An acidic protein surface poses a particular problem for a binder: its carboxylates are already well served by water, and burying them costs energy that new interactions must repay. The site considered here, on a DUF2294 family protein from the Patescibacteria group, was largely helical and rich in aspartate and glutamate, with a few nonpolar side chains among them.

Target sequence: MFESPKYEKISPQYVNEASMLAEQRMHKLIEAARDLGVEIFSLEDGEEKILEQVKQGFPQRYELVVQKLRDEGLKLSDLPKDVLLDRMLGIDMMFTFQGKNYAVDVTSGKHTVVKNKERKFQAMESLYKQLGIDRALIIRLKEDVTDDMVLDLFARLEVLDDKGDIFSVIVRYPETKIKK

The starting binder, a 66-residue miniprotein that met the site with helices 1 and 3: MSKFERILEKVSKFIALLLRRKGYEDEAEELERAIEEKDFKKIIEVLARLRKKHGKQLRRFFQYLN

Structure prediction before any mutation:
Amino acid sequence: MFESPKYEKISPQYVNEASMLAEQRMHKLIEAARDLGVEIFSLEDGEEKILEQVKQGFPQRYELVVQKLRDEGLKLSDLPKDVLLDRMLGIDMMFTFQGKNYAVDVTSGKHTVVKNKERKFQAMESLYKQLGIDRALIIRLKEDVTDDMVLDLFARLEVLDDKGDIFSVIVRYPETKIKK
Amino acid sequence: MSKFERILEKVSKFIALLLRRKGYEDEAEELERAIEEKDFKKIIEVLARLRKKHGKQLRRFFQYLN
């Protein structure tokens, strides 16, 4: 069963199998990391405040999302918060680790998709920080979760504090080999 | 504490956890004691032995040190 709490709240027409699998793997990864002090995080702000901040900071994105929903016969108030976060902010889920709030964008897509997601997060960094998001994790997750993967990811994240003010990080499983 | 010592301590904690999950409890305990004591010379000595014995499993963690 590849269903997650996010997908349980919306109809199947809003979900595709590849996206569901990647998010299910990420949920399993976060759950397996609970003994490392990783916890699911939700923004404290209500939907209206989130929408106001998106409208102020990224009005073209706001209007594009609103128009797409209108074309589907939907309103922003019809969306669960997690779907709203995905549509407005590109965030699949969030967690807290070592006192930092992470926004996660998980994909099974190609390298160009990963790069486009990085550009988006970099452009939206100030908005995310206003919402209480300290870092963005872009993860290409095409393997089943293992204990080694969990420990590798969170060791990688834990040392970031010693590498300066890094907002976004890209991680790939499997790792991409770089030709010398 | 230096930047290297902070990274060494953080990475070593994850190596110890991996060792326990793989069933190498005595090796994990030795590393954990060195971490608790903040004995960085001992941590380095233990990691050198672990690299020789378990290098493939630990490759990514050693990469975070350099």

Every structure, gain, loss and tie described here is a computational estimate, not a measurement. Each design was made from the best one so far, called the baseline, and compared with it. All edits were on the binder.

## Design 1: R21→M

R21, in helix 1, formed a salt bridge with target D35 and packed against target L151. When R21→M was examined for binding, the prediction was a large loss relative to the baseline. The variant could not be placed reliably on the target. Methionine keeps a long nonpolar stem but has no charge, although this design alone could not show whether the missing charge or the new side chain was responsible.

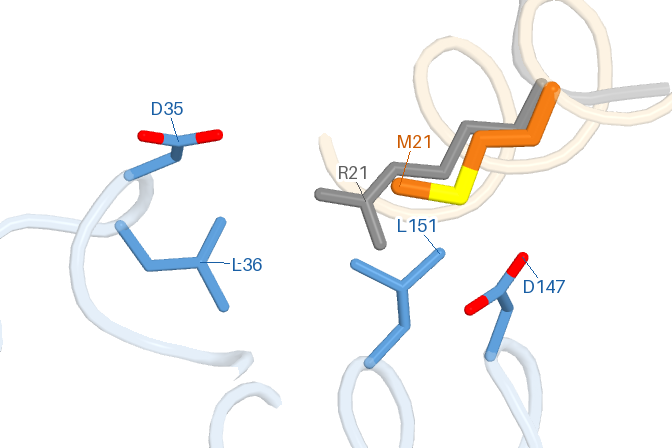
R21→M near target D35 and L151, with the old side chain in gray, the new one in orange and target residues in blue. Throughout, dashed lines are the polar contacts of just the one model drawn; the text counts only contacts that most of the models share.

## Design 2: R60→F

R60, in helix 3, lay against target D152 and E175 and made salt bridges with both, while sitting close to the like charge of target R156. The computed verdict on R60→F was that it strongly destabilized binding. No dependable pose emerged. Any relief of repulsion was presumably outweighed by putting an uncharged ring among carboxylates.

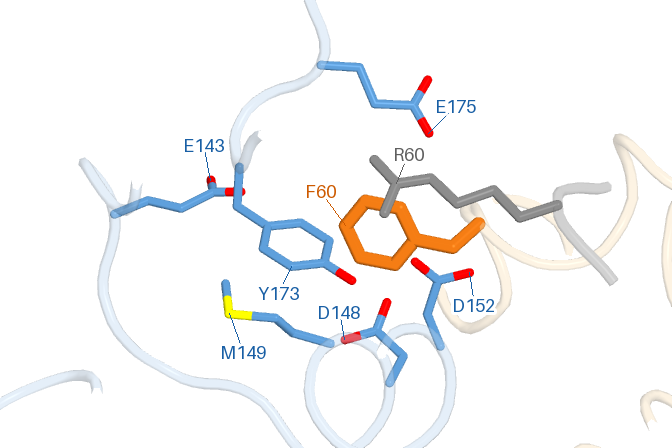
R60→F near target D152, Y173 and E175.

## Design 3: K10→R

K10, in helix 1, packed on target E158 and V159, donated a hydrogen bond to the E158 backbone and formed a salt bridge with target D162. Carrying K10→R, the design was predicted to be a much weaker binder than the baseline. Its position on the target became uncertain. The charge was unchanged, so arginine's longer reach and broad, flat tip may have fitted poorly where lysine's compact amine had served.

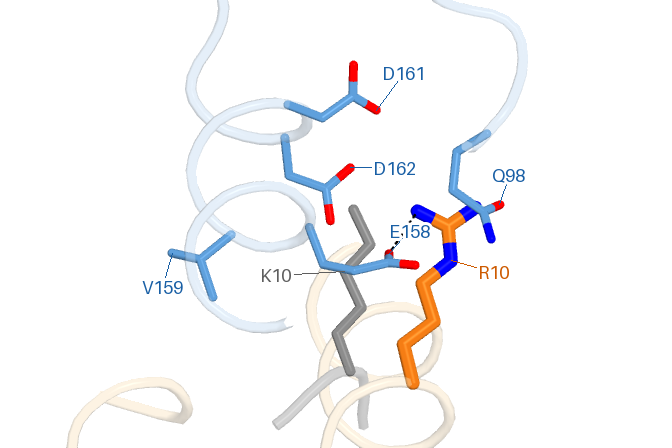
K10→R near target E158, V159 and D162.

## Design 4: R6→D

R6, a turn earlier in helix 1, also made a salt bridge with target D162. Following R6→D, the binder was expected to hold the target far less tightly. The aspartate put a negative charge beside D162, and the damage spread: binder I7 lost its packing on D162, K10 its backbone hydrogen bond, and R59 its salt bridge with target E175. Turning attraction into repulsion probably shifted the whole binder.

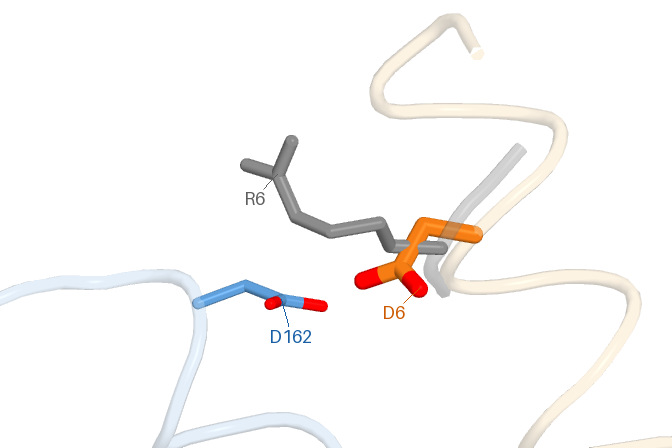
R6→D near target D162.

## Design 5: F14→Y

F14, in the middle of helix 1, packed against target L36, L151, F154, A155 and E158. With F14→Y, predicted affinity rose greatly, and this design became the baseline. Tyrosine kept all that packing and added a hydrogen bond to E158, while binder R60 no longer sat close to target R156. The likely advantage was a ring that still covered the nonpolar patch, now with a hydroxyl to meet the acid at its edge.

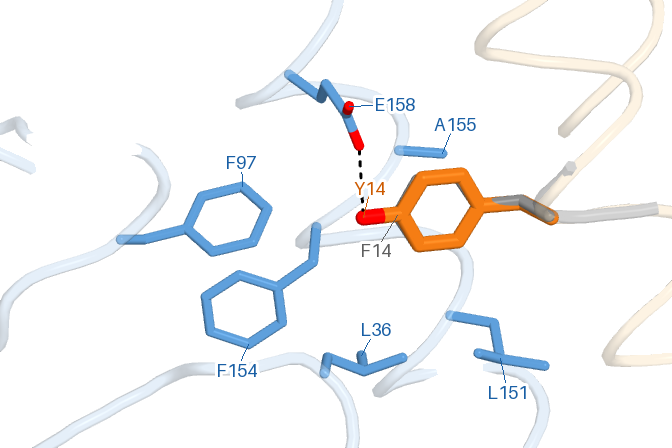
F14→Y among target L36, L151, F154, A155 and E158.

## Design 6: Y14→N

Y14 now supplied both the packing on that patch and the hydrogen bond to target E158. For Y14→N, the calculation gave a large loss in binding relative to the baseline. There was no trustworthy bound structure. Asparagine can form hydrogen bonds, but it is short and polar and probably left the patch uncovered, suggesting that a polar group helped here only in addition to the ring.

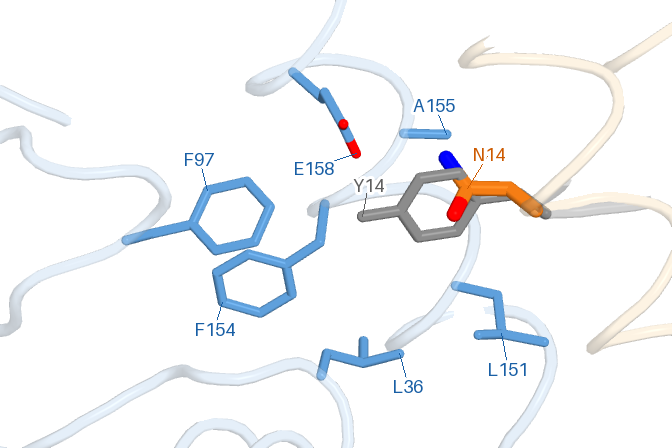
Y14→N, laid onto the earlier design's pose, near target L36, L151, F154 and E158.

## Design 7: L17→W

L17, in helix 1, rested against target L151. The modelled effect of L17→W on binding was strongly destabilizing. The complex lost its well-defined arrangement. Both residues are hydrophobic, so size was the likelier problem: the large indole may have found no room between the helices.

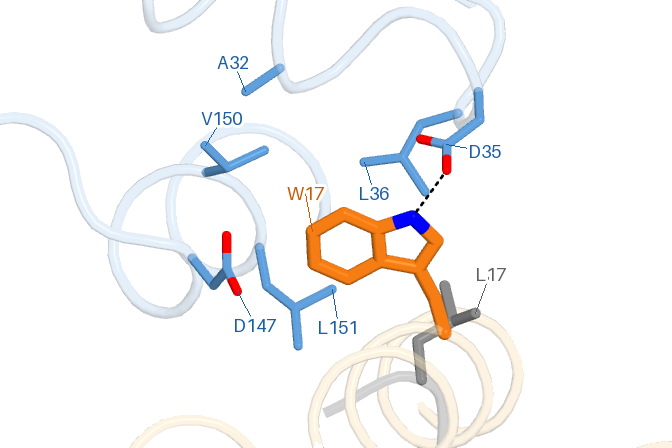
L17→W near target D35, L36, D147 and L151.

## Design 8: L18→E

Neighbouring L18 packed on target D148 and L151. With L18→E, the design was predicted to be a far weaker binder than the baseline. No convincing docking was found. Glutamate would have brought a negative charge up against both an aspartate and a leucine, plausibly adding repulsion while giving up nonpolar contact.

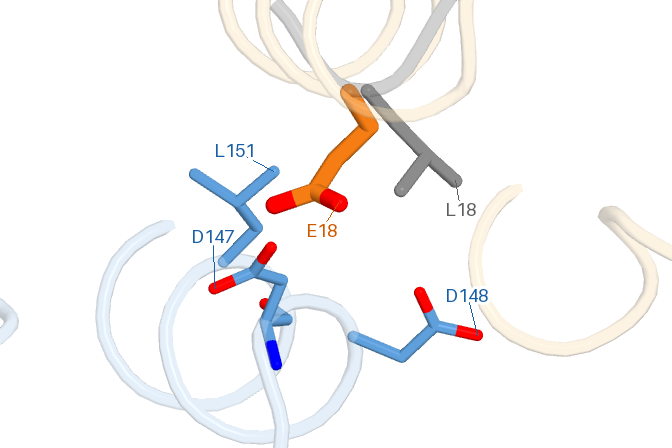
L18→E, laid onto the earlier design's pose, near target D147, D148 and L151.

## Design 9: K3→A

K3, near the start of helix 1, lay against target D162 without forming a salt bridge. After K3→A, the binder was expected to bind about as tightly as the baseline, which was kept. Alanine made no persistent contact with the target. K3 apparently contributed little, perhaps because binder R6 and K10 already paired with D162.

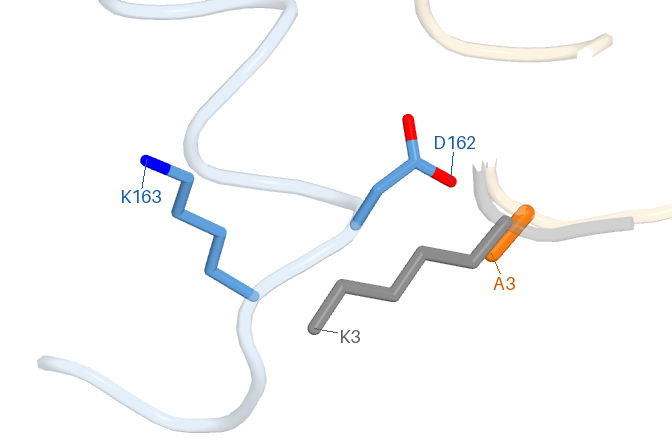
K3→A near target D162 and K163.

## Design 10: R6→K

In this baseline, R6 both packed on target D162 and formed a salt bridge with it. For R6→K, computed affinity decreased, though less severely than it had with aspartate. Lysine only grazed D162, and the salt bridge was gone. Positive charge alone seemed insufficient, with arginine's extra length probably needed to reach the carboxylate.

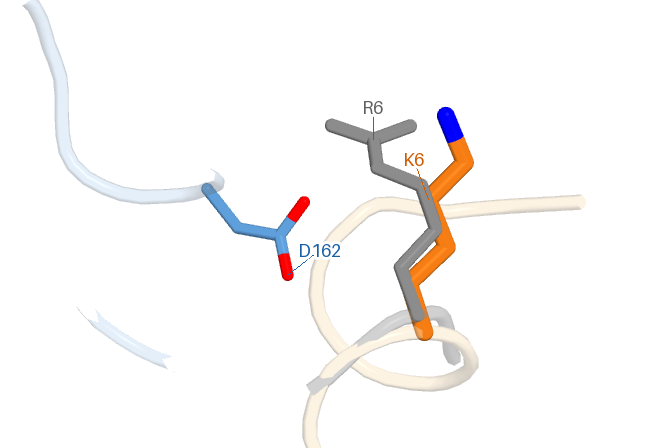
R6→K near target D162.

## Design 11: K10→Q

K10 still packed on target E158 and V159 and linked the E158 backbone to D162. When binding was assessed for K10→Q, the predicted result was a large loss. Glutamine made only marginal contact with E158, and binder R6 lost its packing on D162. A shorter, neutral amide apparently could not take over lysine's combined roles.

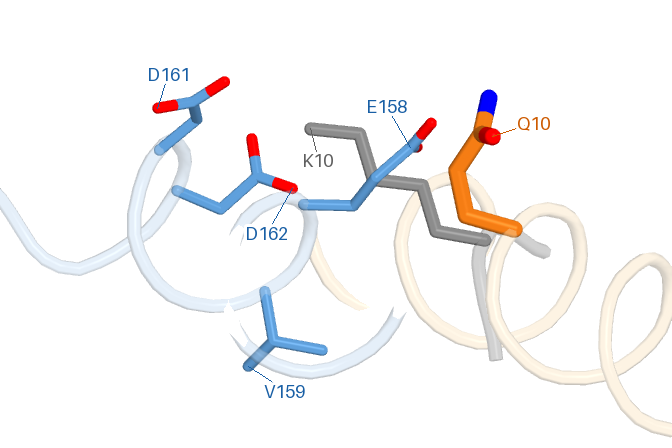
K10→Q near target E158, V159 and D162.

## Design 12: R21→S

By now, R21 made salt bridges with target D35 and D147 and packed on D147 and L151. The computed verdict on R21→S was roughly neutral for binding, and the baseline stood. Serine had no lasting target contact, so those salt bridges appeared dispensable here. Lost charge was therefore an incomplete explanation for R21→M. Methionine itself may have been unsuitable, or the binder may have become more tolerant after gaining Y14; the contacts did not settle which.

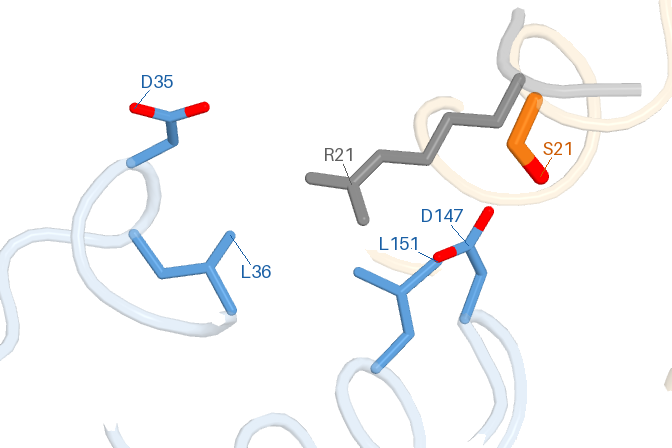
R21→S near target D35, D147 and L151.

## Design 13: Y64→R

Y64, near the end of helix 3, packed on target D152 and R156 and hydrogen-bonded to both. Carrying Y64→R, the design was predicted to bind much like the baseline, and the edit was not kept. R64 made salt bridges with target D152 and E175 but packed against the like-charged R156. Binder R60 gained salt bridges with target E143 and D148, plus packing on D148. Meanwhile, binder K22 lost its salt bridge with D148, and F61 its packing on target A155. These gains and losses probably cancelled.

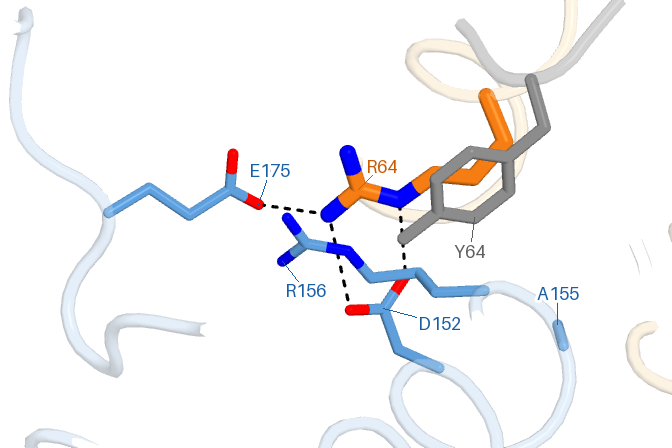
Y64→R near target D152, R156 and E175.

## Design 14: Y64→M

Y64 thus remained, with its packing and hydrogen bonds to target D152 and R156. Following Y64→M, the binder was expected to bind more tightly, and this design became the baseline. Methionine gave up the hydrogen bonds but packed on A155 as well as D152 and R156. A flexible, uncharged chain may have fitted this spot better than a rigid ring, without the repulsion that arginine brought.

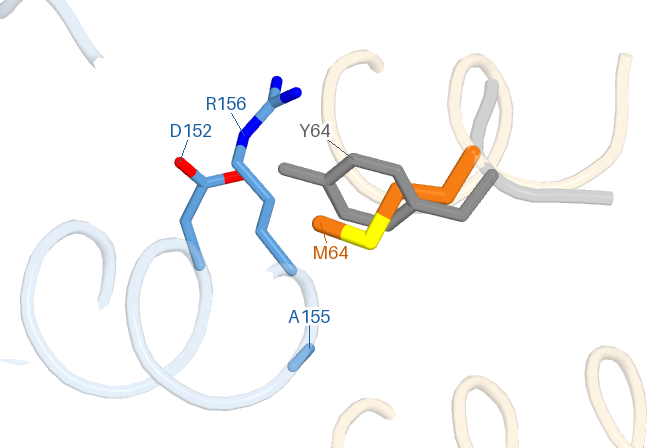
Y64→M against target D152, A155 and R156.

## Design 15: K10→H

K10 had retained its packing on target E158 and V159, its backbone hydrogen bond and its salt bridge with D162. With K10→H, predicted affinity fell far below the baseline. Histidine packed on E158 and hydrogen-bonded to it, but reached neither V159 nor D162. Taken with arginine and glutamine, this short, mostly neutral residue suggested that the position needed lysine's shape and charge together.

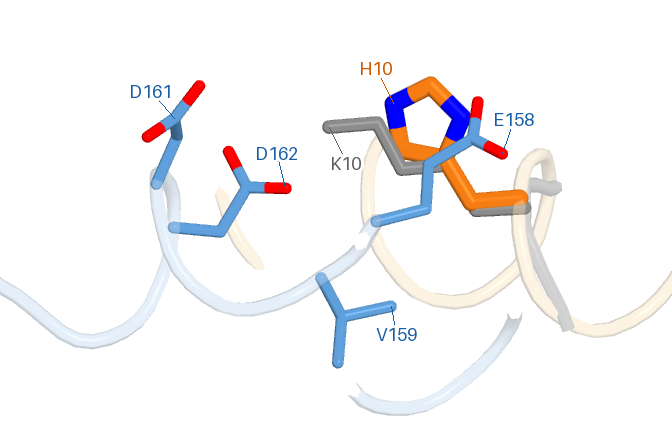
K10→H near target E158, V159 and D162.

## The best design and what the target wants

The best design carried F14→Y and Y64→M. It was predicted to bind far better than the starting design, with a confidently modelled interface.

Final sequence: MSKFERILEKVSKYIALLLRRKGYEDEAEELERAIEEKDFKKIIEVLARLRKKHGKQLRRFFQMLN

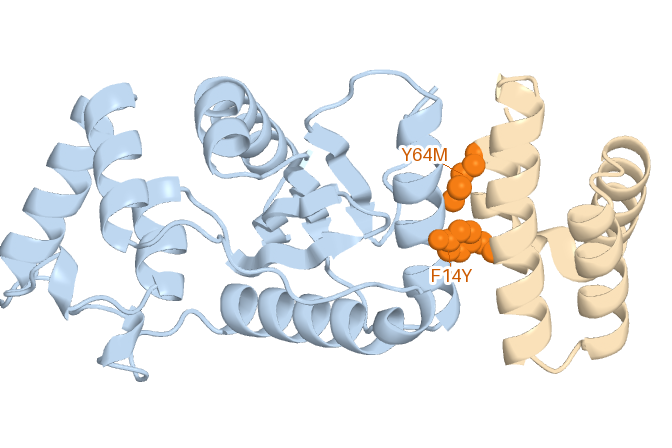
The whole final complex, with the target in pale blue, the binder in pale orange and the side chains that differ from the start as orange spheres.

The predictions favored a nonpolar centre flanked by well-placed positive charges. At the centre, binder position 14 did best with tyrosine, covering the patch around target L36, L151, F154 and A155 while hydrogen-bonding to E158. Leucines at binder positions 17 and 18 suited target L151, and methionine at 64 suited the surface around target A155. Binder F61 also packed there, though it was never varied.

Around that centre, the predictions favored lysine at binder position 10 for the target's E158 backbone and D162, arginine at 6 to reach D162, and arginine at 60 beside target D152 and E175. Not every basic residue mattered: position 3 tolerated alanine, and 21 tolerated serine once Y14 was present.

The changes to avoid, by these predictions, were acids facing target D148 or D162, a small polar residue at 14, a bulky ring at 17 or 60 and, on the starting design at least, methionine at 21. Even swapping lysine and arginine was costly at 6 and 10, so each charge seemed to need the right reach and shape for its partner.